Engineer: The target is a NUDIX domain-containing protein from Streptomyces.

Target sequence: MTTVGVGVVVRDTEGRVLAGWRVKDPARPCWSLPGGHLEPGESPADAALRELREETGLVGADARPFVMVVDEWQGGTRVTTGVHVRLAAAGQPALTEPEVFARWEWLDDPRDSLFTASEHVLDAWYGRPLSAGAVARHGLGDGDGLDGPGRVDGR

Starting minibinder: MTRKEAEKYLDDILEKIVKRHKGKFSDEVIEIMKDIMQELIDSAFKDKSDDSEVDPSDMPVFDPFKN

Folding the sequences together gives this model.
């Protein structure tokens, strides 16, 4: 069984990314990007804008897909699109689903306690080795290639 | 690479992903993945002329195919 979803990257003026402290599924609390599953017929850009609004109340003005990640999770496959969203106006996130996310924070290069889909998207955002990098930090090293020249330009 | 080369590049990657994960993707999901890949291409070429070129790193597709 395959799930298809998005992970949303929104930055503040200091370049920090928005993450929520997720307290419901998976099995333990972790940081997660805003996001969720695509609805039928929905593009990744549209899903990113919808999920961001639903989960935080923030309204995006521009959504740009920048990575597609395919991995395995809970015995199935998962396709996650990382989408960079620029806000329509400055603002702070609201806790619209407090039973799912206990708080939203602006984090600088978060690396620990990340939901794996969010970790993969952020690996691409920061030019880090993907997943193999997370698993590889325990056994493989930087086997899949280079850290990019940093980040996708202009974001 | 040019837009046409990027389309072939990602199409080849999709074929490898589908082969590696044989039986895991329905035709509907494969079509969604094709659409996502087209959006990655469109994003990489945004505000560029048809003669512009991009790098593979502007259209990353990550897959744990090492295992």
């Amino acid at each position: 069984m395959t799930t298809v979803g998005v992970g949303v990257v929104v930055r503040d003026t200091e370049g920090r990314v928005l993450a929520g402290w997720r307290v419901k599924d998976p099995a333990r609390p972790c940081w997660s990007l805003p996001g969720g599953h695509l609805e039928p017929g929905e593009s990744p850009a549209d899903a990113a804008l919808r999920e961001l609004r639903e989960e935080t109340g923030l309204v995006g003005a521009d959504a740009r897909p920048f990575v597609m990640v395919v991995d395995e999770w809970q015995g199935g496959t998962r396709v996650t699109t990382g989408v960079h969203v620029r806000l329509a106006a400055a603002g702070q996130p609201a806790l619209t689903e407090p039973e799912v996310f206990a708080r939203w924070e602006w984090l600088d290069d978060p690396r620990d306690s990340l939901f794996t889909a969010s970790e993969h998207v952020l690996d691409a955002w920061y030019g880090r080795p993907l997943s193999a990098g997370a698993v590889a930090r325990h056994g493989l090293g930087d086997g899949d290639g280079l850290d990019g020249p940093g980040r996708v330009d202009g974001r | 690479m040019t837009r046409k080369e990027a389309e072939k590049y990602l199409d080849d990657i999709l074929e490898k992903i589908v082969k590696r994960h044989k039986g895991k993707f329905s035709d509907e999901v494969i079509e969604i993945m094709k659409d996502i890949m087209q959006e990655l291409i469109d994003s990489a070429f945004k505000d560029k002329s048809d003669d512009s070129e991009v790098d593979p790193s502007d259209m990353p597709v990550f897959d744990p195919f090492k295992n």

Analyst: Every structure and binding outcome here is a computed prediction, with nothing measured.

Engineer: The first step combines I36Y and M37Y in the binder's second helix with D63F in a loop. What happens?

Analyst: Predicted binding is far weaker. Ile36 and Met37 originally rest against target Met68, with Ile36 also reaching Pro44 and Thr81. The variant cannot be placed reliably, so crowding by the tyrosines is only a guess.

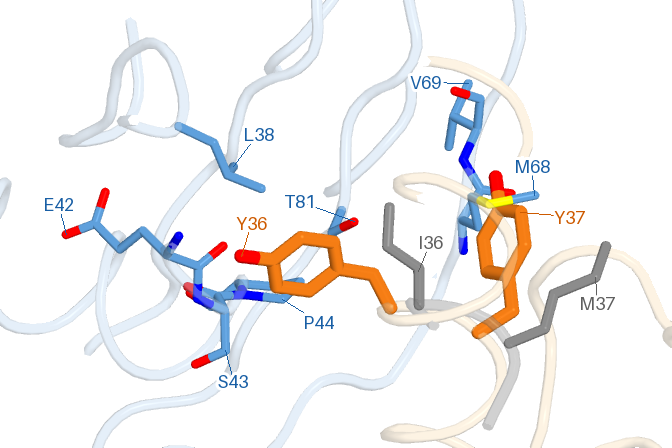
I36Y and M37Y are overlaid on the earlier pose near target Pro44, Met68 and Thr81, with old side chains gray, new ones orange and target residues blue. Only one of the repeated predictions is pictured each time, with dashes for its possible hydrogen bonds; a bond that most other predictions lack is treated as absent in the text.

Engineer: What about the loop substitutions F25V and P64W, with V61M in the strand?

Analyst: They rank far lower. Position 25 lets go of target Thr2 and Thr77, and position 61 of Met68. The binder shifts, with Trp64 meeting target His138 and Gly139 where proline met Asp71.

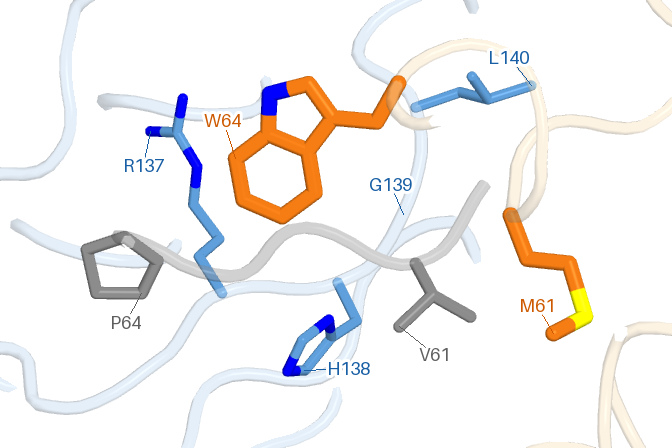
P64W and V61M are shown in the new pose with target His138 and Gly139.

Engineer: And I17V in the first helix, with V61D?

Analyst: The pair underperforms in silico, so the start remains the working design. The binder sits differently, and these positions lose target Val70 and Met68, respectively. Aspartate probably suits the nonpolar methionine poorly, though its effect isn't isolated.

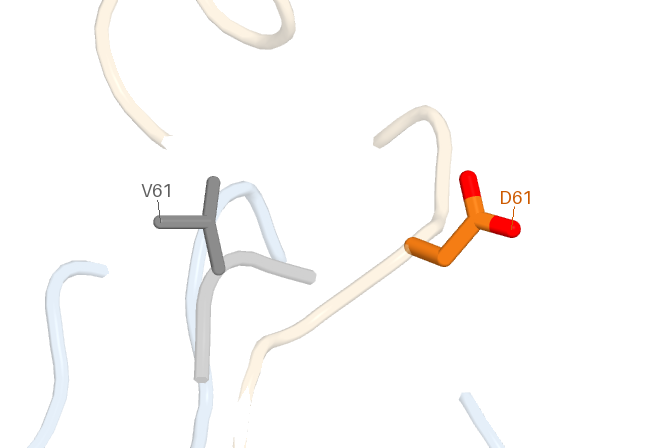
V61D is shown in the new pose, with no target residue close enough to draw.

Engineer: What does F62R do in the strand?

Analyst: It is predicted to improve binding and enters the working design. Like phenylalanine, arginine pairs its backbone with target Met68 and Val70 and lies against Ala124 and Leu130. It adds a hydrogen bond to the backbone of target Arg128, suggesting that this site suits a long side chain with a polar tip.

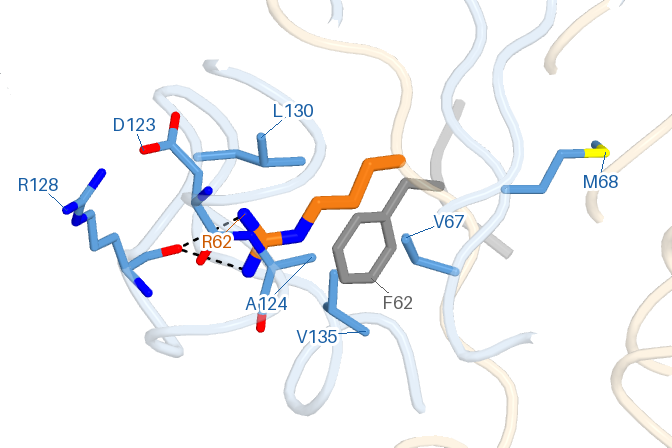
F62R is shown with target Val67, Ala124, Arg128 and Leu130.

Engineer: How does Y9D fare in the first helix?

Analyst: It ranks lower and is dropped. Neither residue touches the target consistently, but the pose moves and binder Pro60 loses its packing and its backbone bond to target Met68. The effect looks indirect, perhaps because aspartate favors helices less.

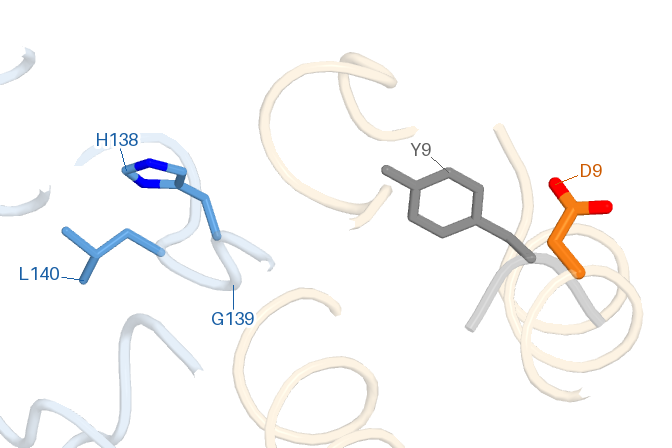
Y9D is shown with target His138, Gly139 and Leu140.

Engineer: And I32V in the second helix?

Analyst: Predicted binding is essentially unchanged, so Ile32 stays. Valine settles against target Val4, which isoleucine only grazes, without evident benefit.

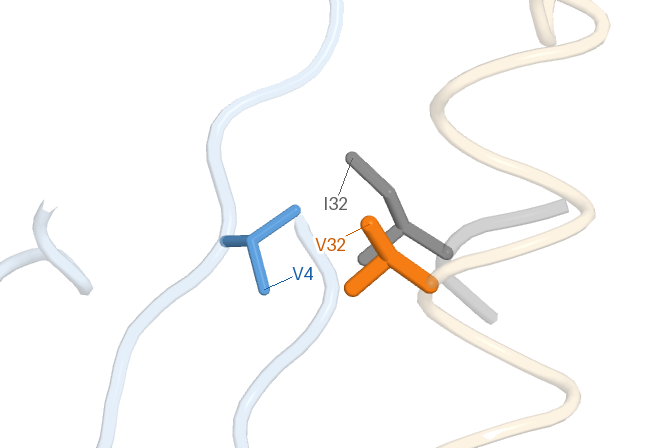
I32V is shown beside target Val4.

Engineer: Suppose I17V is paired with F25W?

Analyst: That ranks far lower. In a different pose, position 17 loses target Val70, while Trp25 keeps Val70 but trades Thr2 and Thr77 for Val135. Either size change could be responsible.

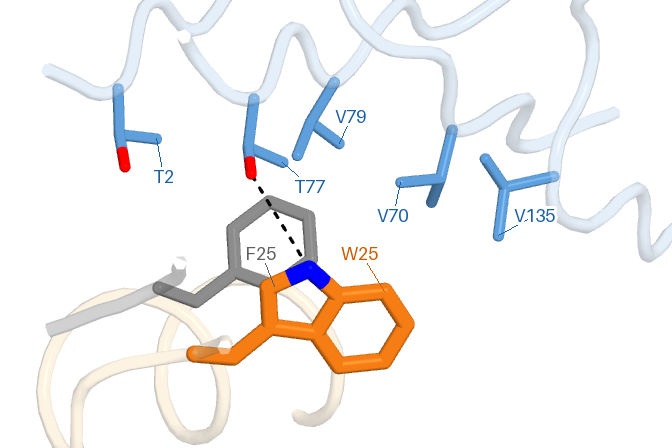
F25W is shown with target Thr2, Val70, Thr77 and Val135.

Engineer: What about L40I in the second helix?

Analyst: It is predicted to impair binding greatly. Isoleucine keeps target Pro65, Phe66 and Val67 and adds Met68, but the binder shifts, and its Ile17, Lys24 and Ser43 lose contacts. Branching next to the backbone may change how the helix seats.

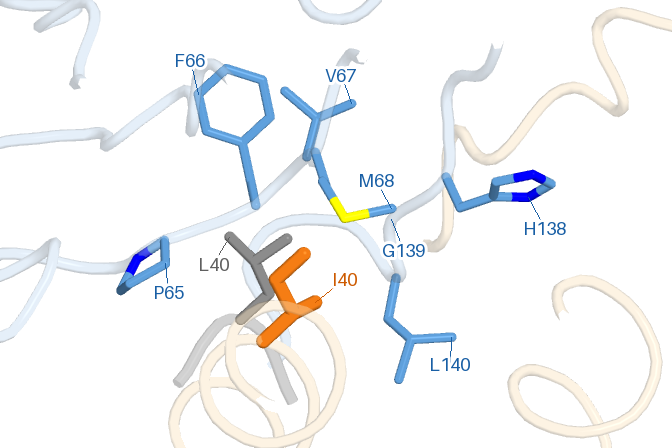
L40I is shown against target Pro65, Phe66, Val67 and Met68.

Engineer: And Y9R with I36P?

Analyst: Predicted binding is much weaker, and no dependable pose emerges. Tyr9 has no stable partner to lose, whereas Ile36 covers target Met68 and Thr81. Proline plausibly disrupts that helix, though Arg9 may contribute.

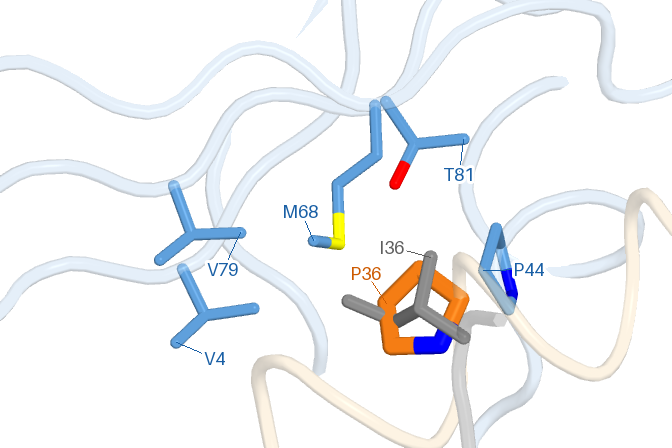
I36P is overlaid on the earlier pose near target Met68 and Thr81.

Engineer: How about I13F in the first helix, K24Q in a loop, and I36Y?

Analyst: They underperform heavily in silico, again without a reliable placement. Ile13 has no lasting target contact, but glutamine cannot keep Lys24's salt bridge to target Glu72, and tyrosine may be too bulky beside Met68.

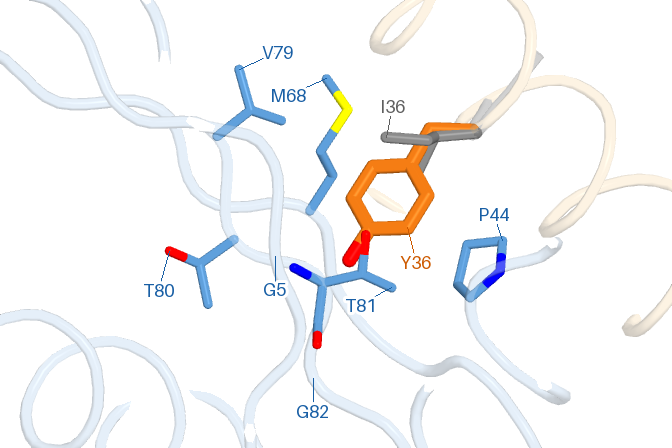
I36Y is overlaid on the earlier pose near target Pro44, Met68 and Thr81.

Engineer: What if L40I comes with the loop substitution K46L?

Analyst: The design ranks lower. Ile40 again adds target Met68 in a shifted pose. Leu46 removes a positive charge near target Arg64, but also gives up packing there and the salt bridge to Asp62.

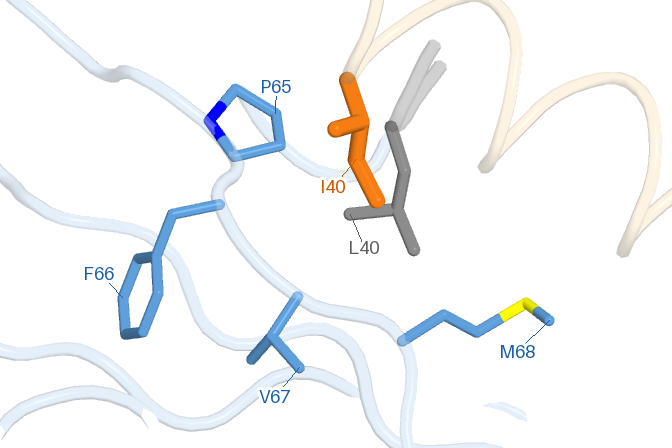
L40I is shown with target Pro65 through Met68.

Engineer: And I17T with K24R?

Analyst: Predicted binding is far weaker. Arg24 preserves the salt bridge to target Glu72, but the binder docks differently, with Thr17 hydrogen bonding to target His138 instead of covering Val70. Losing that nonpolar contact may matter.

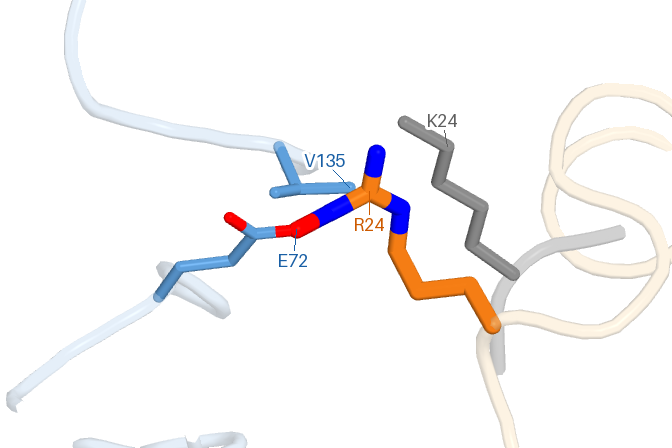
K24R is shown in the new pose with target Glu72 and Val135.

Engineer: What about K24V, with F65Y in the binder's tail?

Analyst: It ranks far lower, leaving F62R as the working design's only substitution. Val24 still touches target Thr77 but cannot pair with Glu72, and neither residue at 65 engages the target steadily. The lost charge is a plausible cause.

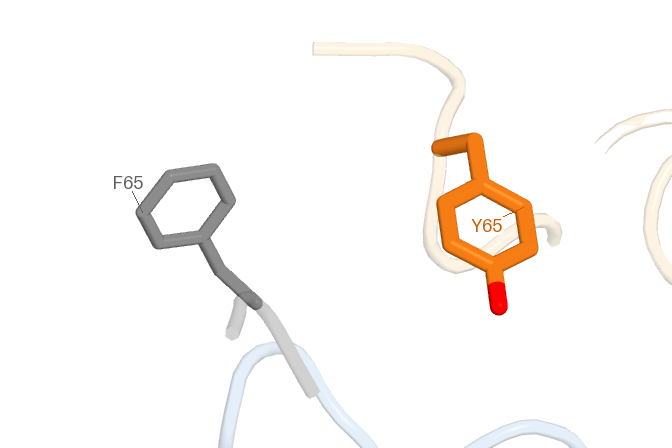
F65Y is shown in the new pose, with no target residue close enough to draw.

Engineer: How do the loop substitutions K22P and D63E fare?

Analyst: They outperform the working design in silico, and both are kept. Asp63 only brushes target Val70, while the longer glutamate forms a salt bridge with Arg137. Position 22 stays off the interface, though proline might stiffen its loop, so credit is uncertain.

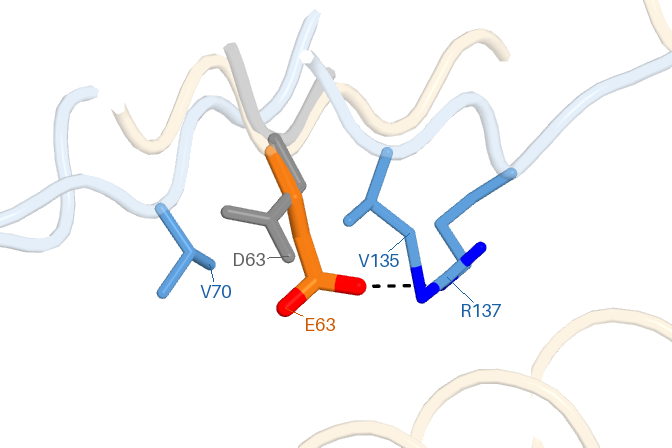
D63E is shown with target Val70, Val135 and Arg137.

Engineer: And P60Q in the strand, with F65G and K66L in the tail?

Analyst: Predicted binding is stronger, and all three carry forward. Unlike proline, Gln60 has a backbone NH, which probably explains why strand pairing now extends from target Met68 to Phe66. It also hydrogen bonds to the backbone of target Ala124. Leu66 takes over Phe65's place against target Val70, Asp71 and Glu72. Their contributions cannot be separated.

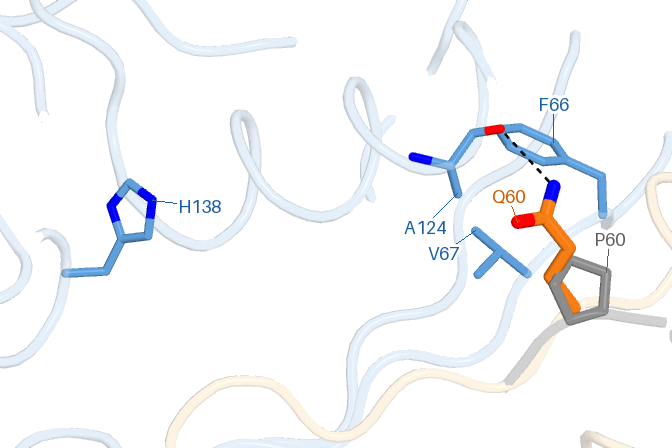
P60Q is shown with target Phe66, Val67 and Ala124.

Engineer: What follows from F25L with E63V?

Analyst: The pair ranks higher and joins the working design. Leu25 only skims target Val70, where phenylalanine lay against Val70 and Thr77. Glu63 has already lost its salt bridge, and valine makes similarly faint contact. Binder Val29 and Ile32 now reach target Thr77 and Val79, respectively, so reseating may explain what the local contacts don't.

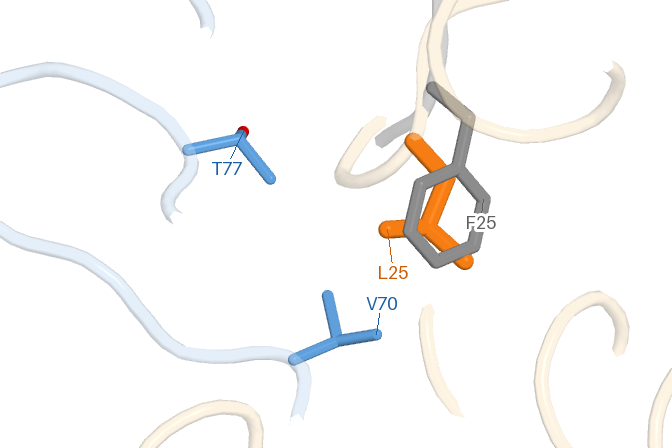
F25L is shown with target Val70 and Thr77.

Engineer: And D58F, in the loop before the strand, with Q60L?

Analyst: Together they are predicted to impair binding sharply. Phe58 meets target Pro149, whereas aspartate grazed Pro65 and Phe66. Leu60 keeps the backbone pairing with target Met68 but loses the hydrogen bonds to Phe66 and Ala124, possibly loosening the strand.

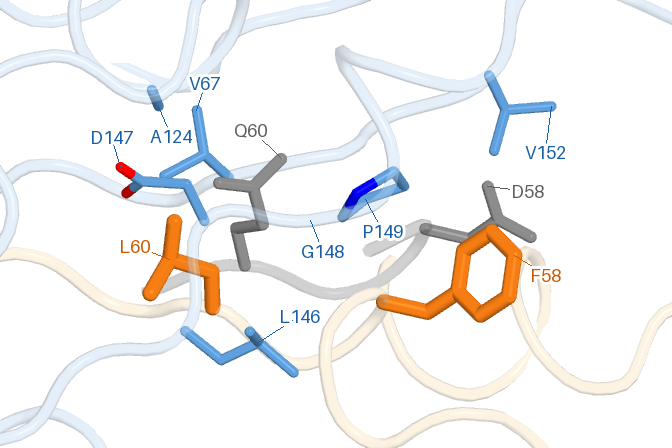
Q60L and D58F are shown with target Val67, Ala124, Leu146 and Pro149.

Engineer: What about L10F and V29I in the helices, with H21Y in the loop between?

Analyst: They rank about level and aren't kept. Tyr21 gains target Val70, Asp71, Glu72 and Thr77, but position 29 loses Thr77, other second-helix contacts slip, and position 10 stays uninvolved. Gains and losses may cancel.

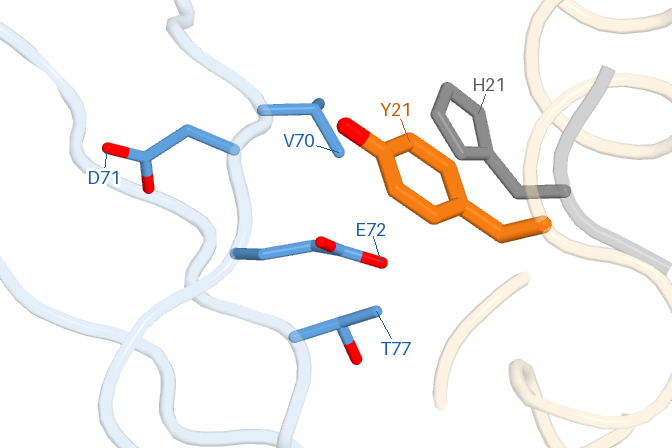
H21Y is shown in the new pose with target Val70, Asp71, Glu72 and Thr77.

Engineer: And V29I with D58L?

Analyst: Predicted binding holds steady, and the working design stands. Ile29 touches target Thr2 and Thr77 as valine does, while position 58 remains at the fringe of Pro65 and Phe66.

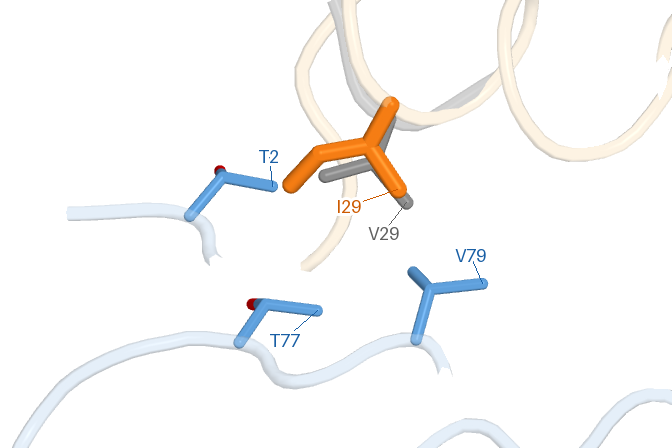
V29I is shown with target Thr2, Thr77 and Val79.

Engineer: Which design comes out best overall?

Analyst: The one carrying K22P, F25L, P60Q, F62R, D63V, F65G and K66L. It ranks far higher than the start, with a confidently predicted interface.

Its sequence: MTRKEAEKYLDDILEKIVKRHPGKLSDEVIEIMKDIMQELIDSAFKDKSDDSEVDPSDMQVRVPGLN

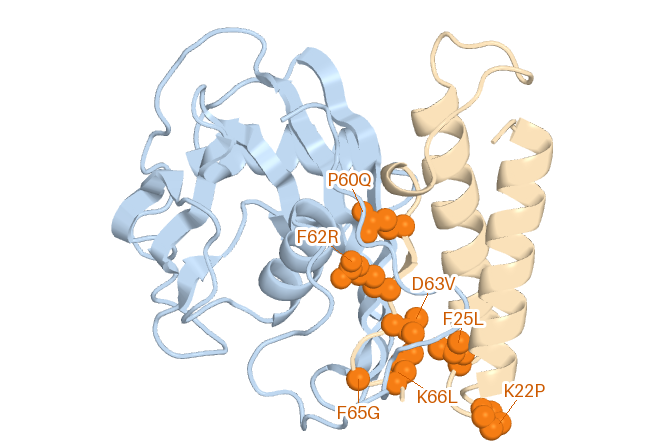
The final complex shows the target in pale blue and the binder in pale orange, with side chains that differ from the start as orange spheres.

Engineer: What does this target want from a binder?

Analyst: The predictions favor a binder strand paired with the backbone of target Phe66, Met68 and Val70. Long hydrogen-bonding side chains suit it, with Gln60 reaching target Ala124 and Arg62 reaching Arg128, while nonpolar Val61 lies against Met68. Only the arginine's benefit is isolated.

They also favor a nonpolar helix face, with binder Val29, Ile32, Met33, Ile36, Met37 and Leu40 covering the target around Met68. Valine or isoleucine appears acceptable at 29 and 32, but position 40 prefers leucine to isoleucine. At the edges, binder Lys24 and Lys46 supply positive charges for target Glu72 and Asp62.

The predictions argue against L40I and Y9D and, less certainly because they come in combinations, against tyrosine or proline at 36, smaller residues at 17, and removing either edge charge. Extra contact at one position is a poor guide when the rest of the binder moves.